# Reading a Nanobody Interface on Hsp20, One Replacement at a Time

## The starting design and how it sits

The target is the heat shock protein Hsp20 from Desulfobulbaceae, possibly one domain of it. The binder is a nanobody. Each effect on binding below is a computed call, based on how a structure prediction model scored the interface; the structures are modelled too, and nothing here is measured. Residues are numbered sequentially along each chain as shown.

Target sequence: MDERSKRILLEKGMNRMARELGRRGINPMAGAWSVPTDIFETDQEFVVCLELAGVDPTAIQVIAEETRLTVSGERKYNFPAEVRRVHQLEIERGHFEKRISLPWPIDVAAAGTEFRQGFLVITMPKQRRRVTIPVSAG

Starting binder sequence: QVQLQESGGGLVQPGGSLRLSCIASGRTSSIYTVGWFRQVPGKERTFVSGIGWNLNVMYYVNSVKGRFTISRDRAKNTVYLQMNSLKPEDTAVYYCAAKLRITRETYWGQGTQVTVSS

Backbone model:
Amino acid sequence: MDERSKRILLEKGMNRMARELGRRGINPMAGAWSVPTDIFETDQEFVVCLELAGVDPTAIQVIAEETRLTVSGERKYNFPAEVRRVHQLEIERGHFEKRISLPWPIDVAAAGTEFRQGFLVITMPKQRRRVTIPVSAG
Amino acid sequence: QVQLQESGGGLVQPGGSLRLSCIASGRTSSIYTVGWFRQVPGKERTFVSGIGWNLNVMYYVNSVKGRFTISRDRAKNTVYLQMNSLKPEDTAVYYCAAKLRITRETYWGQGTQVTVSS
Repeated sequence: MDERSKRILLEKGMNRMARELGRRGINPMAGAWSVPTDIFETDQEFVVCLELAGVDPTAIQVIAEETRLTVSGERKYNFPAEVRRVHQLEIERGHFEKRISLPWPIDVAAAGTEFRQGFLVITMPKQRRRVTIPVSAG
Repeated sequence: QVQLQESGGGLVQPGGSLRLSCIASGRTSSIYTVGWFRQVPGKERTFVSGIGWNLNVMYYVNSVKGRFTISRDRAKNTVYLQMNSLKPEDTAVYYCAAKLRITRETYWGQGTQVTVSS
């Protein structure tokens, strides 16, 4: 493997490590990659969309709680056999973990997930709040 | 066309553990999600935890977070609820429910009693 290819591999590893250190400061060698994620809010729900192309959906773990969502798994994207040179390396691979805090509690019983065309879409209706209005002015 | 059978309930002291099982039979390929609900006499049945049949997606209400763990064994068509650090307020009849993907019909088990008392 030539010097340019070695530099590309080093740079990708360093960029992942720098993101992990800056975000967490916990495990510089873990190589956890940052899943591209959109979070939308409507009047009735939150919608979270994660770009996870090439991930086996049965290997994705989603833990949904009333104010928190945790998505984890692994993208197994191996190098081709007998690589002579690396000209560019941008596709993230290996372990990922995405933790999302929600500003309102969700109704976890009504939450749903769909994995379609490499996107994981998680739909989480907001909890309906019961409001007791006092009749006395105090 | 789906039948559910719960087991694993019983009497346990506060802080104890129980493992509930829910075995599904019939047209289990139609199941989208399986959940555990509980009911105290005179009150509505409430959701506790749920799991996707095909996707590894778990749902928990805050009152059981960190104490209960839901899991499944697809080969045995069985969903488990591991209940740790049990409290008297966990006392209820626990029901397994399966929601079907297409019809959105819900099938219920017969329930299993969990009693937490000293």

In the modelled complex, the binder lies along one strand of the target, and its CDR2 does most of the work. The backbones of the binder's N56, M58 and Y60 pair with the backbones of the target's V62 and A64, much as neighboring strands do in a sheet. Between and beside these bonds, side chains fill in: the binder's L55 rests against the target's P57 and T113, V57 against V62 and T113, M58 against Q61, Y59 against A64 and A111, and Y60 against I63.

The rest comes from outside CDR2. In CDR1, the side chain of the binder's Y32 hydrogen-bonds to the backbone of the target's T113. In the framework, F47 covers V108 and A109, N62 bonds to E66 through both its backbone and its side chain, and K65 forms a salt bridge with E65, though it also sits near the like-charged R68.

This design is the first parent sequence. A candidate replaces it only if it is predicted to bind better.

## L55→Y

Would L55→Y likely compromise the hold of the binder on the target? Yes, it is predicted to compromise it badly, so the parent sequence stays as it is. L55 sits in CDR2, where its compact, greasy side chain nestles against the target's P57 and T113. With tyrosine there, the model no longer settles on a trustworthy placement, so no new contacts can be read. Tyrosine's larger, partly polar ring is probably a poor fit for a space that suits leucine.

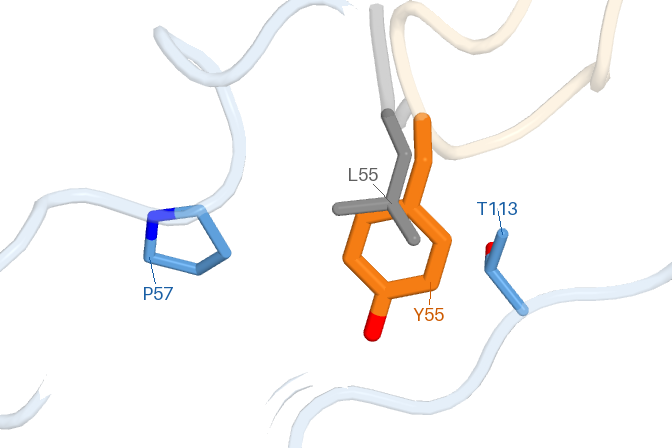
Close-up of L55→Y near the target's P57 and T113, with the old side chain in gray, the new one in orange and the target's residues in blue. Throughout, dashed lines are the polar contacts of just the one model drawn; the description keeps to bonds found in a majority of the models.

## Y59→H

Verdict on Y59→H? Detrimental, by a large predicted margin, and the parent sequence is unchanged. The CDR2 tyrosine lies against the target's A64 and A111, two small, nonpolar residues. Once histidine takes its place, the modelled pose is too uncertain to interpret. Histidine is still aromatic, but it is smaller and more polar, which likely makes it a weaker partner for the two alanines.

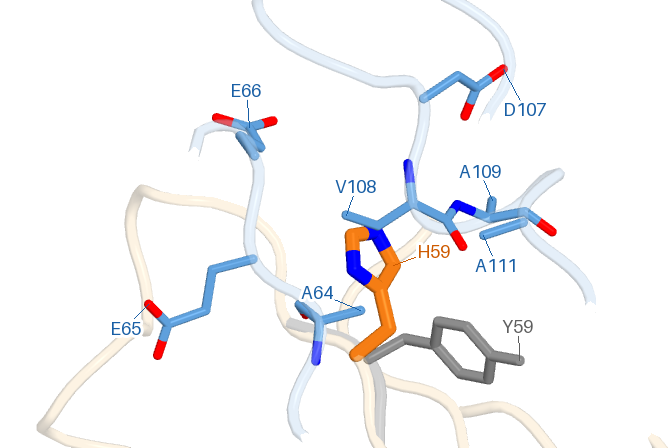
Close-up of Y59→H, laid onto the earlier design's pose, near the target's A64, V108, A109 and A111.

## N56→D, M58→L and Y59→W

N56→D, M58→L and Y59→W together: keep or toss, binding-wise? Toss; predicted binding worsens greatly. All three positions are in CDR2. In the parent sequence, N56 and M58 supply backbone bonds to the target's V62 and A64, M58 also touches Q61, and Y59 covers A64 and A111. The model offers no dependable pose for the candidate, so the fate of those contacts is unknown. Aspartate adds a negative charge and tryptophan adds bulk, and either might hurt, but the trio cannot show which replacement is at fault.

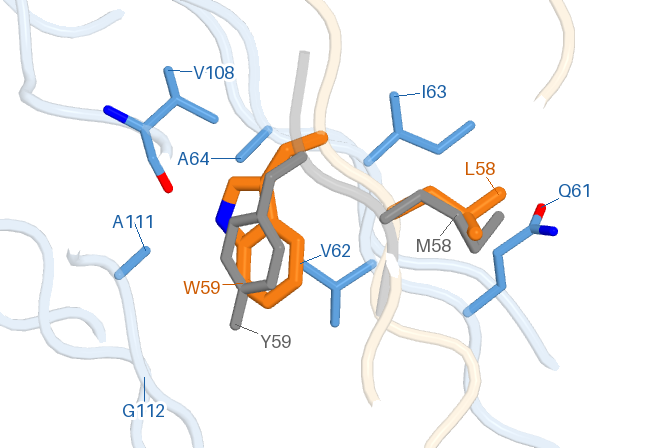
Close-up of Y59→W and M58→L near the target's Q61, V62, I63, A64 and A111.

## L55→F, N56→D and Y59→L

Can L55→F, N56→D and Y59→L, made together, be regarded as beneficial for engagement of the target? No, the set is predicted to be strongly detrimental, and the parent sequence holds. It alters three neighbors in CDR2: L55 against the target's P57 and T113, N56 paired with V62 through its backbone, and Y59 over A64 and A111. No reliable arrangement emerges to replace them. Leucine at 59 keeps the greasy character but loses the aromatic ring, a possible cost, though the blame can't be divided among the three.

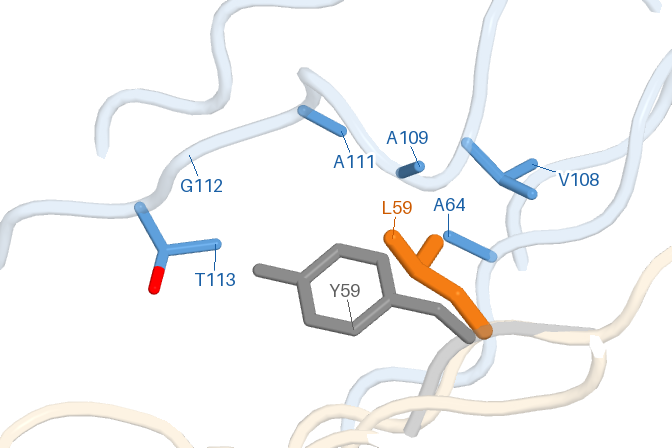
Close-up of Y59→L, laid onto the earlier design's pose, near the target's A64, V108, A111 and T113.

## Y59→G

Tell me if Y59→G compromises binding. Yes, binding is predicted to be severely compromised, and the parent sequence carries on. This replacement stands alone, so the loss belongs to position 59. Glycine has no side chain to lay against the target's A64 and A111, and the model loses confidence in where the binder sits. The likely reason is simple: the ring's contact surface is gone.

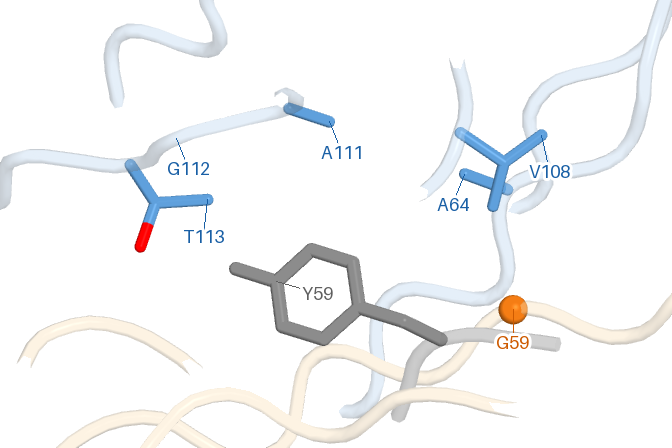
Close-up of Y59→G near the target's A64, V108, A111, G112 and T113.

## Y32→G, M58→R and Y59→R

I'm worried that Y32→G, M58→R and Y59→R might wreck binding. Should I be? Yes, binding is predicted to worsen by a wide margin, so none of the three is carried forward. The candidate removes the CDR1 tyrosine whose side chain bonds to the backbone of the target's T113. It also puts two positive charges into CDR2, where M58 met Q61 and Y59 met A64 and A111. No pose can be trusted afterward. Charged arginine is probably unwelcome beside those alanines, but the three effects can't be separated.

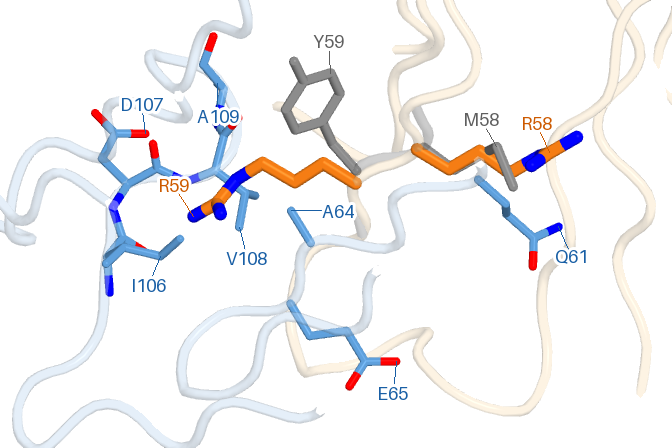
Close-up of Y59→R and M58→R, laid onto the earlier design's pose, near the target's Q61, A64, V108 and A109.

## Y32→W, N56→R and Y59→W

Would Y32→W, N56→R and Y59→W likely compromise the hold of the binder on the target? Yes, the hold is predicted to weaken, and the parent sequence remains. Tryptophan cannot reproduce the hydroxyl of Y32 or Y59, and arginine is longer than N56 and charged. In the parent sequence, those residues bond to the target's T113, cover A64 and A111, and pair with V62, respectively. The new placement is unclear, so any link between these changes and the loss is tentative and shared among all three.

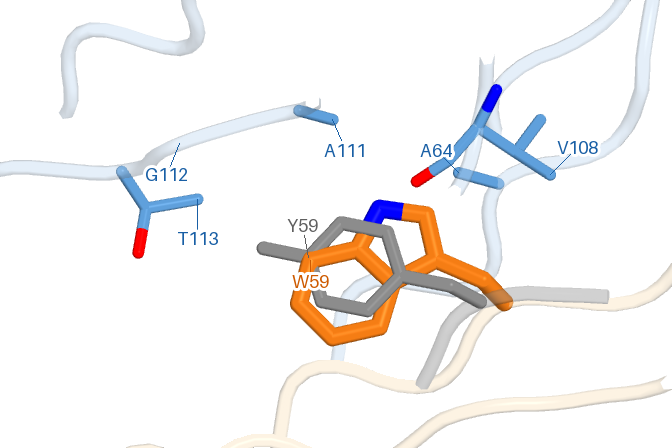
Close-up of Y59→W near the target's A64, V108, A111, G112 and T113.

## N54→S, L55→V and N56→T

Verdict on N54→S, L55→V and N56→T? Detrimental, with a large predicted loss, and the parent sequence is kept. These are consecutive CDR2 residues. N54 only grazes the target's T58, L55 rests on P57 and T113, and N56 pairs with V62 through its backbone. The model gives no firm pose for the candidate. Valine is greasy like leucine but shorter, so it may fill the space by P57 less well; still, this is a joint result.

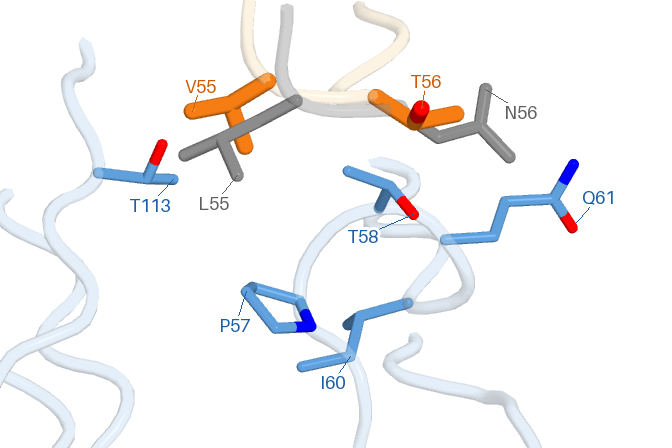
Close-up of N56→T and L55→V near the target's P57, T58, I60, Q61 and T113.

## Y32→I, N54→I and V57→I

Y32→I, N54→I and V57→I as a set: keep or toss, binding-wise? Toss; binding is predicted to worsen greatly. Isoleucine at 32 cannot make the side-chain hydrogen bond that Y32 gives the backbone of the target's T113. N54 has little contact to lose, while V57 sits against V62 and T113, where isoleucine is slightly larger. The lost bond is a plausible contributor, but with no confident pose and three changes, the cause stays open.

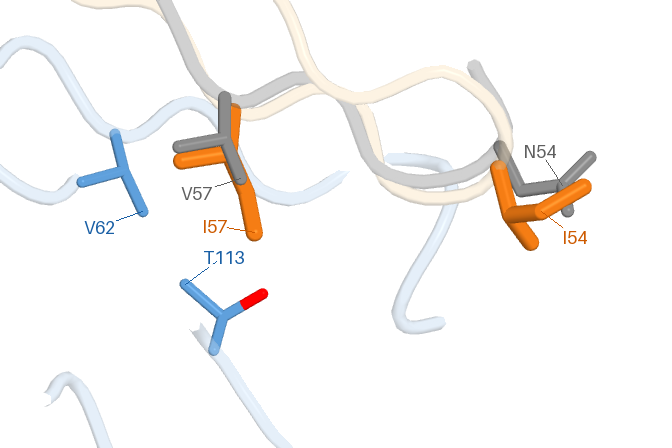
Close-up of V57→I and N54→I near the target's V62 and T113.

## T28→I, M58→L and I102→E

Can T28→I, M58→L and I102→E, made together, be regarded as beneficial for engagement of the target? Yes, the trio is predicted to be beneficial, and all three replacements enter the parent sequence. Only position 58 has steady contacts. Leucine there keeps the backbone bonds to the target's V62 and A64, and its side chain trades Q61 for I63, a sensible match of greasy with greasy. Residues 28 in CDR1 and 102 in CDR3 touch nothing steadily before or after. The gain therefore belongs to the set, not to leucine alone.

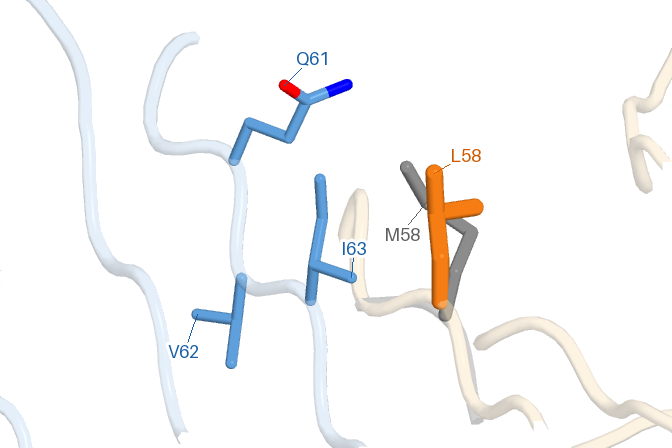
Close-up of M58→L near the target's Q61, V62 and I63.

## V57→F

Tell me if V57→F compromises binding. Yes, it is predicted to do so severely, and the parent sequence, now with I28, L58 and E102, is unchanged. V57 is a small CDR2 side chain resting on the target's V62 and T113. Phenylalanine is also greasy, so polarity is not the obvious problem; its much greater size probably is. The model no longer finds a convincing pose.

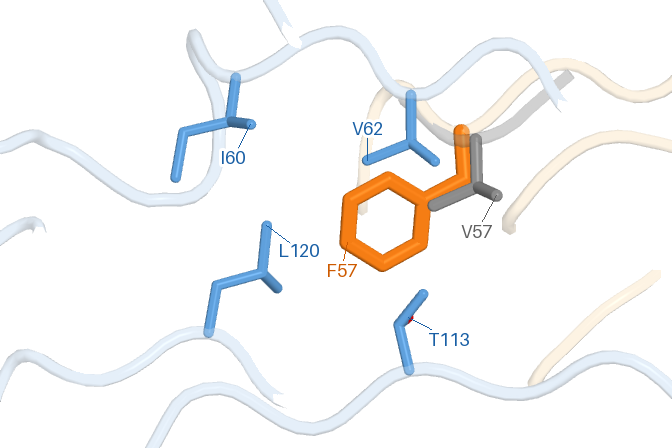
Close-up of V57→F near the target's I60, V62, T113 and L120.

## G52→D

I'm worried that G52→D might wreck binding. Should I be? No, it is predicted to enhance it, and D52 joins the parent sequence. Glycine at this CDR2 position makes no steady contact, and aspartate itself only skims the target's T113. The clearer change is nearby, where the binder's Y59 gains a hydrogen bond to T113. A polar side chain may suit this edge of the interface, but such modest contacts only partly explain the gain.

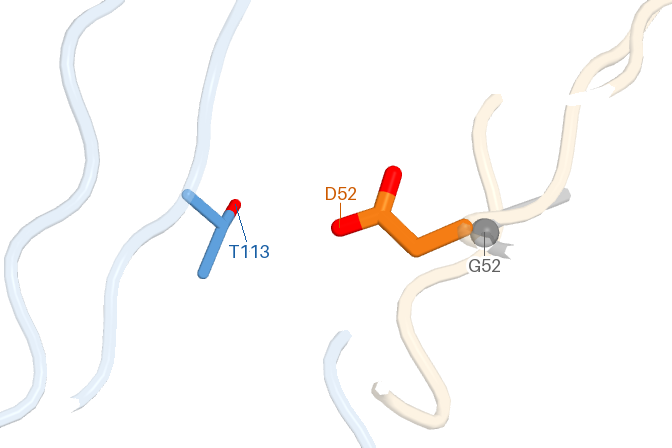
Close-up of G52→D near the target's T113.

## Y32→R, L58→P and Y59→G

Would Y32→R, L58→P and Y59→G likely compromise the hold of the binder on the target? Yes, very much so by prediction, and the parent sequence stands. Y32 bonds to the backbone of the target's T113, L58 pairs with V62 and A64 through its backbone, and Y59 now covers A64, V108 and A111 while bonding to T113. Proline lacks the backbone N–H that ordinary residues can offer for pairing, and glycine removes the ring at 59. Either could contribute, but the pose is unresolved and the replacements came together.

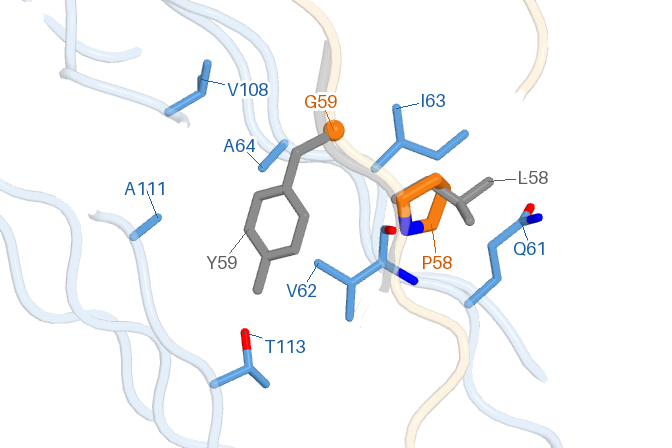
Close-up of Y59→G and L58→P, laid onto the earlier design's pose, near the target's V62, I63, A64, V108 and A111.

## N56→P

Verdict on N56→P? Detrimental, with a large predicted drop, so N56 stays. Here the contacts are readable, and they make a puzzle. The backbone bond to the target's V62 survives, while the side chain moves from Q61 to T58. L55 and Y59 lose contacts with T113, yet D52 gains a bond to T113, and the binder's V61 and N62 gain contacts with E66. This exchange doesn't account for so large a loss. Proline's rigidity may strain the loop, but the contacts cannot confirm it.

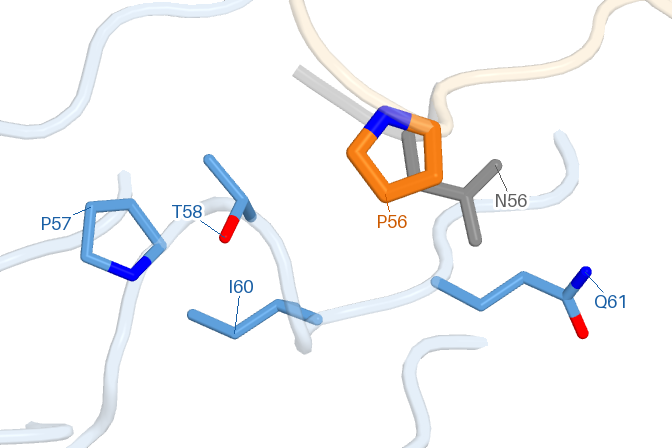
Close-up of N56→P near the target's P57, T58, I60 and Q61.

## L55→W

L55→W: keep or toss, binding-wise? Toss; binding is predicted to worsen greatly, and leucine stays. In the current parent sequence, L55 rests on the target's P57, T113 and F115. Tryptophan is greasy enough for such company but far bulkier, and the model cannot place the candidate with confidence. Size is the likely trouble.

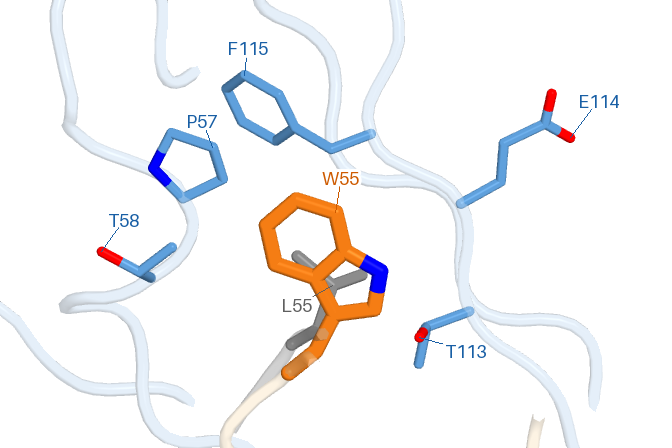
Close-up of L55→W near the target's P57, T58, T113, E114 and F115.

## L55→H

Can L55→H be regarded as beneficial for engagement of the target? No, it is predicted to be strongly detrimental, and the parent sequence is retained. Histidine makes no steady contact with the target, so leucine's hold on P57, T113 and F115 disappears. The binder's Y59 also loses its hydrogen bond to T113. A polar ring is probably a poor substitute for leucine beside proline and phenylalanine.

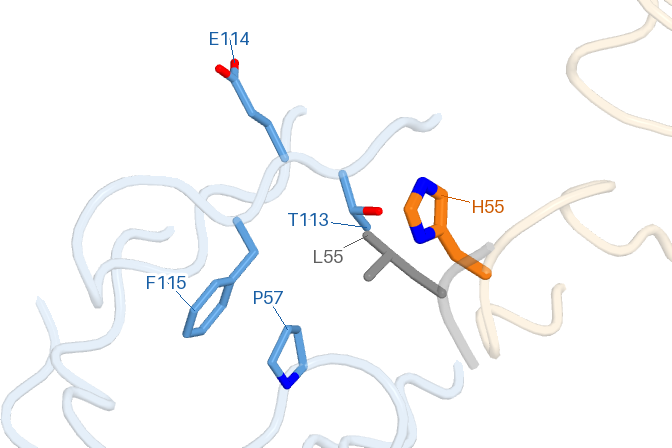
Close-up of L55→H near the target's P57, T113, E114 and F115.

## T33→R

Tell me if T33→R compromises binding. It doesn't; it is predicted to strengthen it, and R33 enters the parent sequence. The CDR1 threonine has no steady contact, whereas arginine's side chain hydrogen-bonds to the backbone of the target's A109 and A111. There is a price: L55 no longer rests on T113, and Y59 loses its bond there. Arginine's long, polar side chain probably more than repays this by reaching backbone groups that threonine leaves unused.

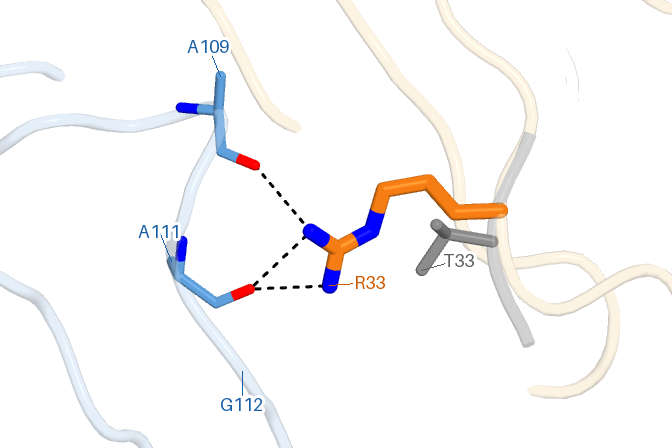
Close-up of T33→R near the target's A109, A111 and G112.

## The overall best design

The best design is the last parent sequence: the starting design with T28→I, T33→R, G52→D, M58→L and I102→E. It is predicted to bind far better than the start, with a confidently modelled interface. Whether it binds in reality is unknown.

Final binder sequence: QVQLQESGGGLVQPGGSLRLSCIASGRISSIYRVGWFRQVPGKERTFVSGIDWNLNVLYYVNSVKGRFTISRDRAKNTVYLQMNSLKPEDTAVYYCAAKLRETRETYWGQGTQVTVSS

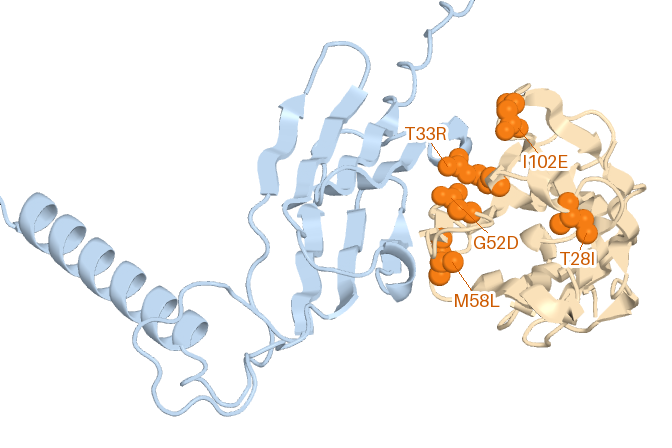
The whole final complex, with the target in pale blue, the binder in pale orange and the side chains that differ from the start as orange spheres.

## What this target wants from a binder

The predictions favor a CDR2 that pairs, backbone to backbone, with the target's V62 and A64, with side chains sized to fit around that pairing. Position 55 wants leucine: tyrosine, tryptophan and histidine each fail there alone, while phenylalanine and valine fail only in mixed company, so their own effects are less certain. Position 57 favors small, greasy valine over bulky phenylalanine; isoleucine was not tested alone.

Position 59 wants tyrosine against the target's alanines. Histidine and glycine each fail alone, and tryptophan, leucine and arginine appear only in losing sets. Position 58 accepts leucine within an improving set, while arginine and proline there belong to losing ones. At 56, asparagine is the safe choice: proline fails alone, and aspartate, arginine and threonine fail in company.

Polar reach helps at the edges. Arginine at 33, bonding to the target's backbone at A109 and A111, and aspartate at 52 are each favored on their own. Y32 is less settled, since it was replaced only alongside other residues and its bond to T113 is not among the final design's contacts. F47, Y60, N62 and K65 were never tested, but their contacts argue for keeping them: greasy or aromatic cover over V108, A109 and I63, a polar partner for E66, and a positive charge facing E65.

What to avoid, on these predictions, is oversized rings at 55 and 57, a polar ring at 55 or 59, the loss of the side chain at 59, and proline at 56.